Target, ribosomal subunit interface protein: MTIQLNTDKNLTVHQEYEEKIKGMIKEGIGKFDDLITRLEVHLSDENGSKEGLDDKRCLLEARISGREPVAVSSLGNNYDLAIHGAIAKLKSKLETIAGKLKAH

Starting nanobody: QVQLVETGGGLVQPGGSLRLSCTASGFTFSKYAMRWVRQAPGKGLEWLSGIATKGNFTTYADSVKGRFTISRDNAKNTLYLQMNSLQPDDTAVYFCAAEKTEDIDFGQGARDMDYWGQGTQVTVSS

Computed backbone of the complex, before any changes:
Amino acid sequence: MTIQLNTDKNLTVHQEYEEKIKGMIKEGIGKFDDLITRLEVHLSDENGSKEGLDDKRCLLEARISGREPVAVSSLGNNYDLAIHGAIAKLKSKLETIAGKLKAH
Amino acid sequence: QVQLVETGGGLVQPGGSLRLSCTASGFTFSKYAMRWVRQAPGKGLEWLSGIATKGNFTTYADSVKGRFTISRDNAKNTLYLQMNSLQPDDTAVYFCAAEKTEDIDFGQGARDMDYWGQGTQVTVSS
Repeated sequence: MTIQLNTDKNLTVHQEYEEKIKGMIKEGIGKFDDLITRLEVHLSDENGSKEGLDDKRCLLEARISGREPVAVSSLGNNYDLAIHGAIAKLKSKLETIAGKLKAH
Repeated sequence: QVQLVETGGGLVQPGGSLRLSCTASGFTFSKYAMRWVRQAPGKGLEWLSGIATKGNFTTYADSVKGRFTISRDNAKNTLYLQMNSLQPDDTAVYFCAAEKTEDIDFGQGARDMDYWGQGTQVTVSS
């Protein structure tokens, strides 16, 4: 799969952290490499504009060949937590999708 | 009675624009992620776009990205598709579809939607 990292204009991701993110993705969902053609990673700061707390968001959009994409989102107090949460959600959905494909 | 009704289809020249509407009744619209799907003559269903329950996330098929814009108005129970730069290959019946879900999460890899509209015809021809 191709991994594309997108961030807010106000967020700079250094090469070392980008490699960490890719490593986390490979560890969590790398077994679905044959299913996913492109994974888009969106990081944003929700900035507590309503709540006064810094909320970090990770959104993962997985493009699956010949099918609609699967999208998940998670919030956390920092980007590591938001990314881990989104990976866990996506893994669960991918396991369900893979199970449906095998059942037929 | 659950109902999804598409309107705004019609005949348009290549390069033209149309805005489709999908009005929902009989269910809590704001709890549903929405889709636009089309079926060209003699073809299967093609997913075009999806929008999360709150409208804070949208996604598009590569074939329509940059030309089509999905949006929703939860106060009016209405889903929209703005279609610009239409081409003859966009000729199809356009359906809206609903999937009950939470927040931004949608897409199960299957096309089992909770509700489907009846469709509206879009024809792009000189």

The site lay across the target's strands and an adjoining loop. Target L59, A71 and V72 offered nonpolar surface among the charges of R38, R57, E61 and R63, while the loop presented R67, E68 and P69, and a helix added K89. Each effect reported here, like each structure, came from computation rather than measurement. Residues are numbered sequentially along each chain, not by an antibody scheme.

## Design 1: D103→E

In the binder's CDR3, D103 formed a salt bridge with target R57. Under D103→E, predicted binding was impaired relative to the start, and the complex could not be modelled reliably. Glutamate kept the charge but added a methylene, so the bridge probably depended on reach as well.

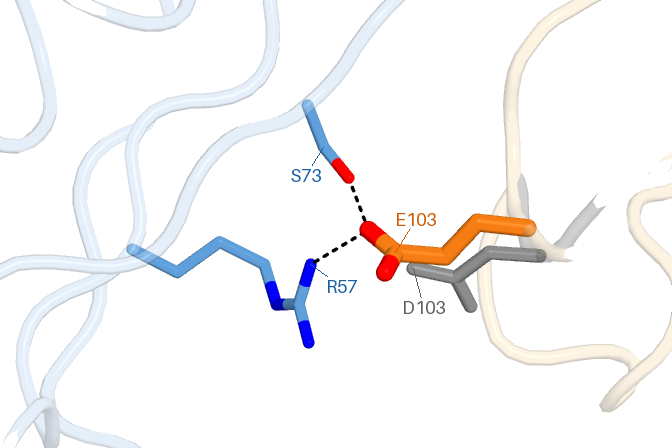
D103→E near target R57 and S73, with the old side chain gray, the new one orange and target residues blue. Each close-up shows one of several predicted models, with close polar atoms joined by dashes; the text goes by what most predictions agree on, which may be fewer bonds.

## Design 2: F106→P

F106, also in CDR3, rested against target A71 and shared a backbone hydrogen bond with it. Taking on F106→P brought a large loss of predicted binding, with no dependable placement. Proline lacks an amide hydrogen and restricts the chain, either of which could have disrupted that backbone pairing.

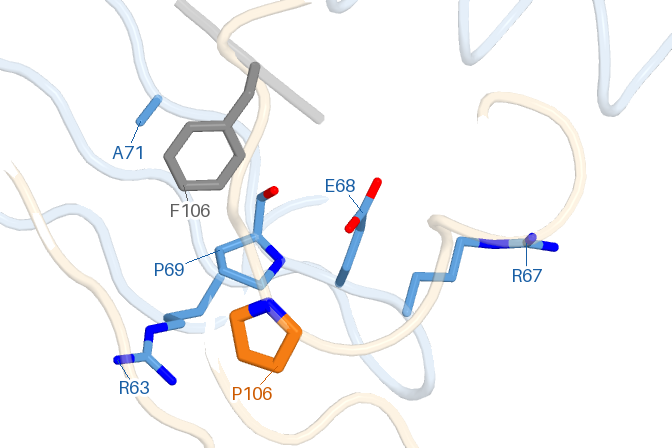
F106→P overlaid on the earlier pose, beside target R67, E68, P69 and A71.

## Design 3: Q108→A

Q108 in CDR3 only grazed target E68, I97 and K100. Q108→A made the nanobody bind no differently in the prediction and was not kept. Alanine brushed E68 alone, suggesting that the glutamine had contributed little.

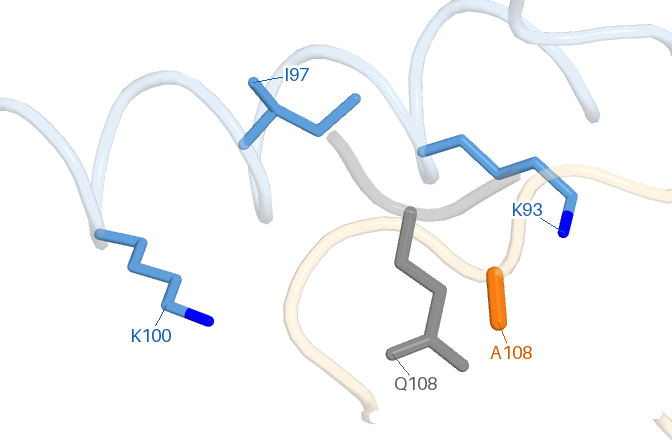
Q108→A near target K93, I97 and K100.

## Design 4: F106→L + G109→Y

Binder F106 paired with target A71, while the backbone of G109, further along CDR3, hydrogen-bonded to target R67. Modelled binding was impaired under F106→L + G109→Y. No trustworthy pose emerged; tyrosine may have crowded the target loop, but the two effects could not be separated.

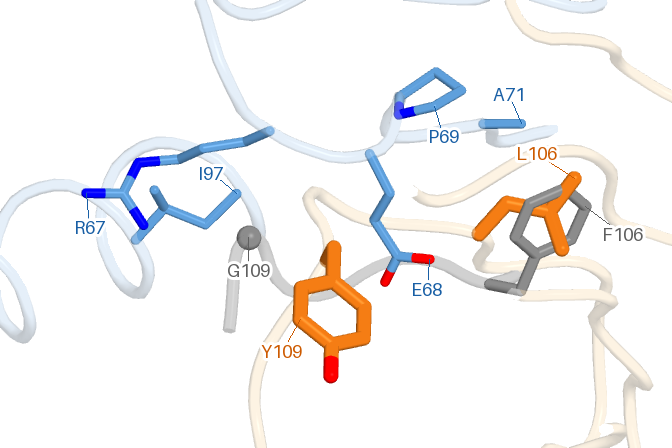
F106→L + G109→Y overlaid on the earlier pose, near target R67, E68 and A71.

## Design 5: R35→K + F106→R

R35→K + F106→R changed both the CDR1 residue bridging to target E68 and the CDR3 residue lying on target A71. The result was a large loss of computed binding and an uncertain pose. A charge beside nonpolar A71 may have been costly, although the lysine could also have contributed.

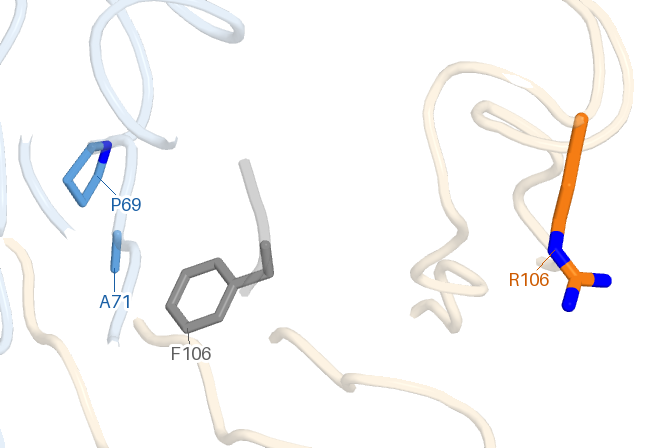
F106→R overlaid on the earlier pose, beside target P69 and A71.

## Design 6: T59→I + Q108→N

T59 in CDR2 hydrogen-bonded to target E61, and binder Q108 sat at the fringe of the site. T59→I + Q108→N left the nanobody binding about as well in the model, and neither mutation was retained.

Isoleucine lay against target E61, R63 and P69, asparagine made only glancing contacts, and binder F106 lost its packing on target A71. The new packing may have roughly repaid what was lost.

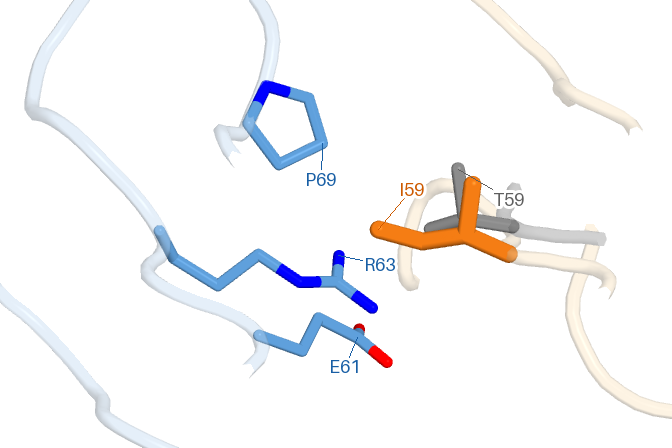
T59→I among target E61, R63 and P69.

## Design 7: G107→V + Q108→M

G107 in CDR3 skimmed target E68, P69, V70 and K93, and its neighbor Q108 was also loosely engaged. Under G107→V + Q108→M, expected binding was impaired and the pose was unresolved. Since position 108 had tolerated other residues, branched valine in place of flexible glycine was the likelier cause.

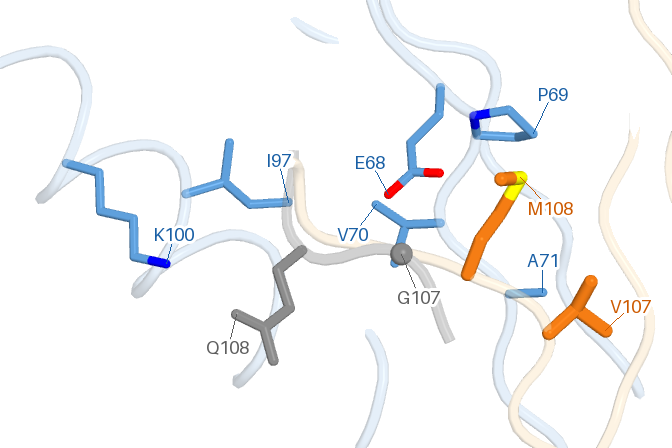
G107→V + Q108→M overlaid on the earlier pose, near target E68, V70 and I97.

## Design 8: G109→R

Binder G109 held target R67 through its backbone. Adopting G109→R led to a loss of predicted binding, with no convincing complex. Arginine might have repelled R67, but a need for glycine's small size or flexibility would also fit the earlier tyrosine design.

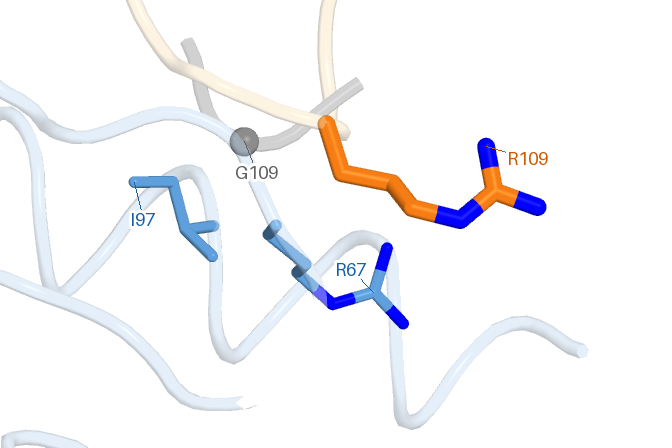
G109→R overlaid on the earlier pose, near target R67 and I97.

## Design 9: T59→K + G109→Y

Binder T59 and G109 made hydrogen bonds to target E61 and R67, respectively. T59→K + G109→Y made the nanobody bind far worse by prediction, and its position could not be settled. Losing the glycine was again suspect, and lysine near target R63 may have added repulsion.

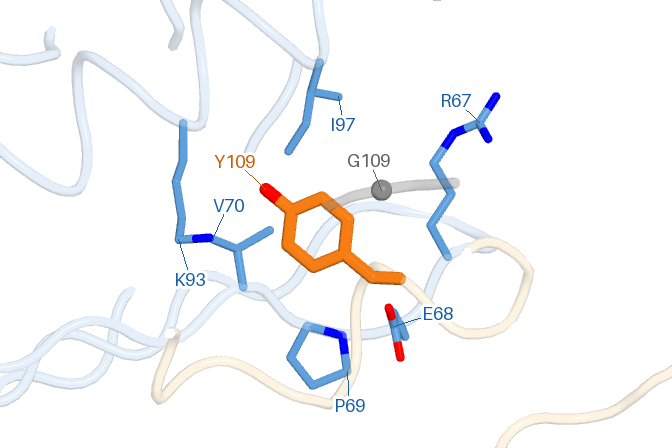
G109→Y overlaid on the earlier pose, near target R67, E68, P69 and V70.

## Design 10: D105→E

D105 in CDR3 touched target V72, hydrogen-bonded to the backbone of S73 and formed a salt bridge with K89. Computed binding was preserved under D105→E. Glutamate instead leaned on target K93 and bridged to it, apparently an even trade. The start remained the running best.

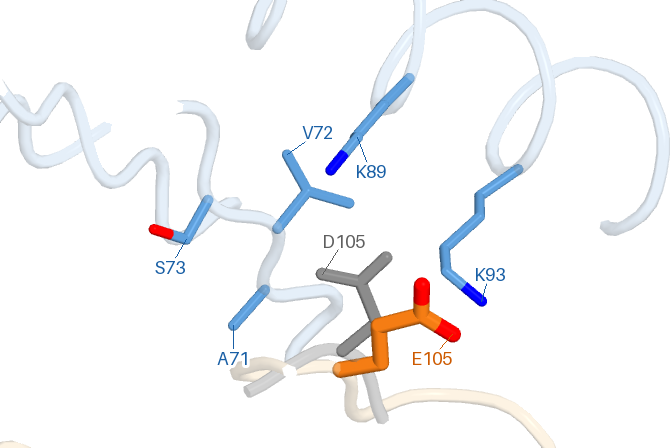
D105→E with target V72, S73, K89 and K93.

## Design 11: I104→M

I104 in CDR3 nestled against target R57, L59 and S73. Taking on I104→M gave an improvement in predicted binding, and this design became the running best.

Methionine still covered R57 and L59 but no longer packed against S73. The contacts alone did not explain the gain; perhaps an unbranched, flexible chain settled more easily onto the strand surface.

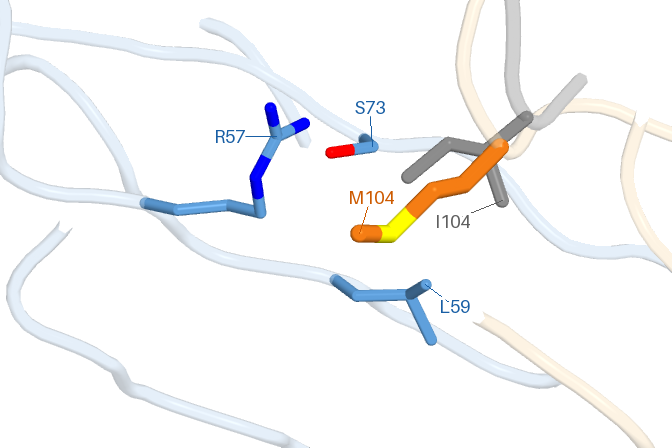
I104→M against target R57, L59 and S73.

## Design 12: R111→K

R111 in CDR3 sat close to target R67, another positive charge. With R111→K, the nanobody was expected to bind no differently from the running best, so arginine stayed. Lysine found no lasting partner, suggesting that the nearby like charges had cost little.

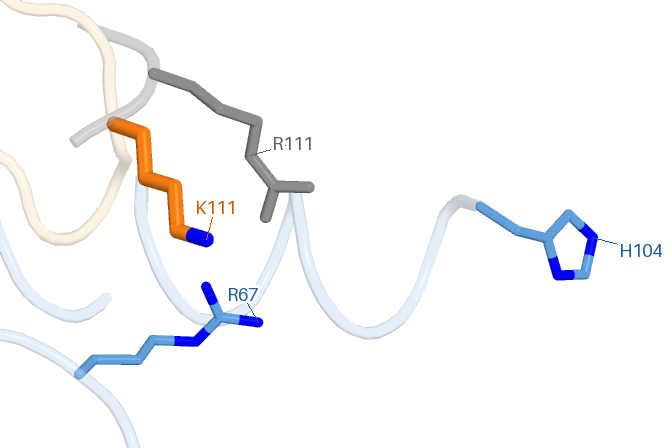
R111→K near target R67 and H104.

## Design 13: F57→N

The ring of F57 in CDR2 covered target L59, E61 and A71. Modelled binding was severely impaired under F57→N, leaving no reliable pose. A small polar amide probably could not replace the broad nonpolar face that shielded this patch from water.

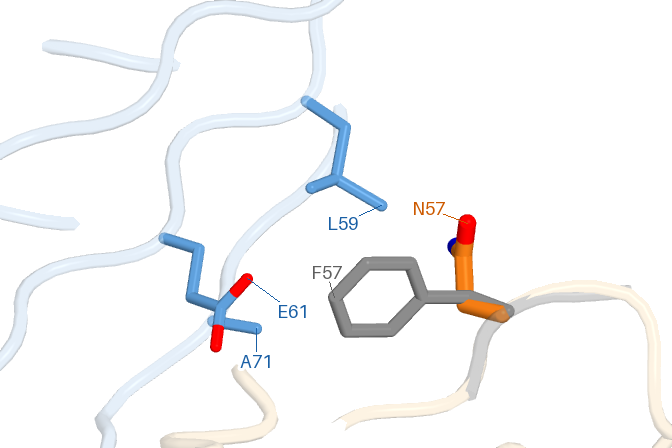
F57→N overlaid on the earlier pose, beside target L59, E61 and A71.

## Design 14: R35→H + F106→M

Binder R35 bridged to target E68, and binder F106 met target A71 through both packing and a backbone bond. With R35→H + F106→M, the result was an improvement in computed binding. Both mutations joined M104 in the running best.

Histidine made no persistent target contact, and methionine kept only the backbone bond to A71. Neither the salt bridge nor the aromatic ring therefore seemed essential. These contacts did not account for the gain, and neither mutation could be credited alone.

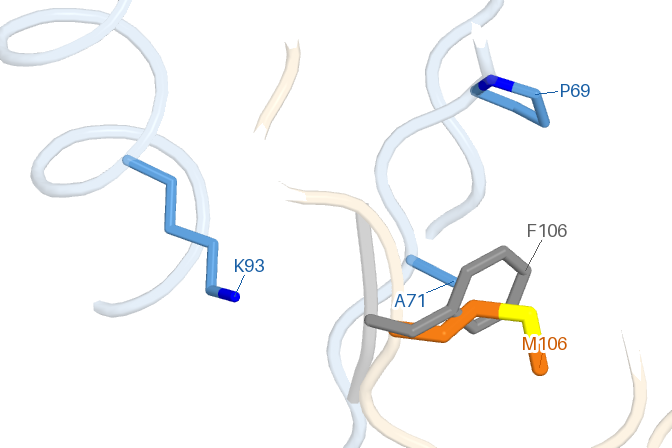
F106→M near target P69, A71 and K93.

## Design 15: A110→L

A110 in CDR3 scarcely reached target E68. A110→L made the nanobody bind better in the prediction and was carried forward.

Leucine packed against E68 and hydrogen-bonded to it through the binder's backbone. Binder G107 gained a backbone bond to target R67, binder R111 was no longer close to that charge, and binder T59 lost packing against target E61. The larger side chain plausibly seated CDR3 more snugly along the target loop.

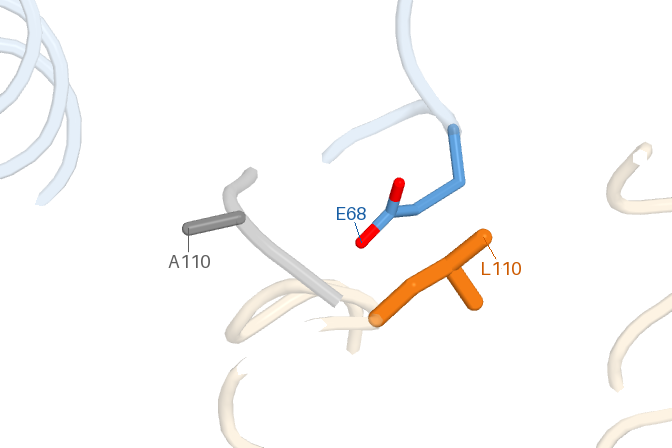
A110→L beside target E68, with the old binder overlaid on the new pose.

## Design 16: G107→A + G109→S

Binder G107 and G109 now made backbone hydrogen bonds to target R67 and E68, respectively. Under G107→A + G109→S, predicted binding was greatly impaired, and no credible arrangement was found. Both replacements were small, hinting that at least one position needed backbone angles that glycine adopts most readily.

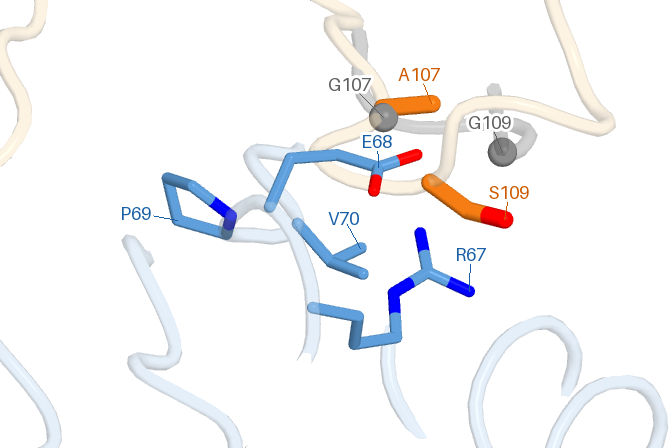
G107→A + G109→S overlaid on the earlier pose, along target R67, E68, P69 and V70.

## Design 17: F57→Y + L110→F

Binder F57 lay over target L59, E61 and A71, and binder L110 against target E68. Adopting F57→Y + L110→F brought a loss of modelled binding, so the running best stood.

Tyrosine hydrogen-bonded to target E61 and rested on H42 and L59, leaving A71. Phenylalanine kept the backbone bond to E68 without the packing. Binder T59 regained its packing on target E61, while binder G107 lost its bond to target R67. Undoing the fit that came with leucine may have outweighed the new hydrogen bond, though neither mutation was tested alone.

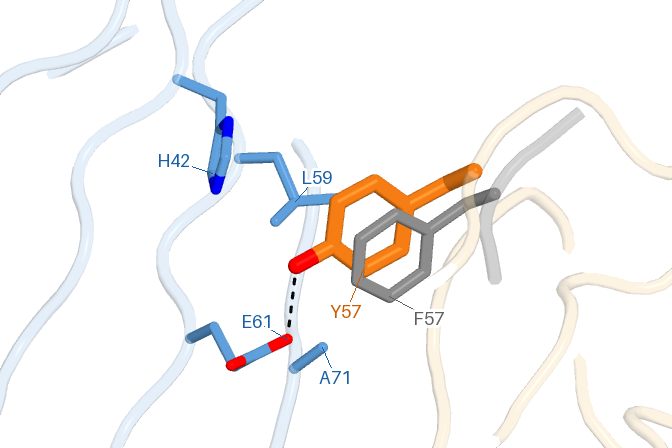
F57→Y among target H42, L59, E61 and A71.

## The final design and the target's preferences

The best design was design 15, which carried R35→H + I104→M + F106→M + A110→L. It was predicted to bind far better than the start, with a confidently modelled interface.

Final nanobody: QVQLVETGGGLVQPGGSLRLSCTASGFTFSKYAMHWVRQAPGKGLEWLSGIATKGNFTTYADSVKGRFTISRDNAKNTLYLQMNSLQPDDTAVYFCAAEKTEDMDMGQGLRDMDYWGQGTQVTVSS

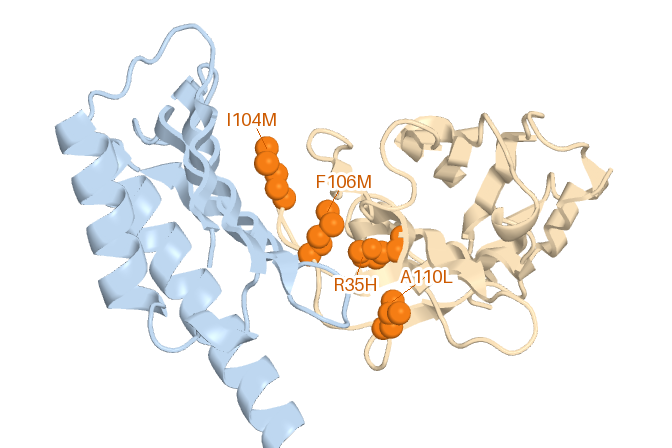
The final complex, with the target pale blue, the binder pale orange and side chains that differ from the start as orange spheres.

The predictions favored nonpolar side chains at key binder positions: F57 over target L59, E61 and A71, flexible M104 over target R57 and L59, and L110 against target E68, where framework W47 also packed. They also favored a CDR3 that gripped through its backbone, with M106 (introduced together with H35) paired to target A71, and G107, G109 and L110 bonded to target R67 or E68.

Around this core, binder D62, D103, D105 and D112 met target R38, R57, K89 and K100, respectively, while binder T59 and Y60 added hydrogen bonds. Position 103 preferred aspartate to glutamate, whereas 105 accepted either, and 108 and 111 tolerated modest changes.

The predictions argued against proline at 106, a small polar residue at 57 and replacing G109. Less certainly, because they came only in pairs, they disfavored a side chain at 107, a positive charge at 59 or 106, and tyrosine at 57 combined with phenylalanine at 110.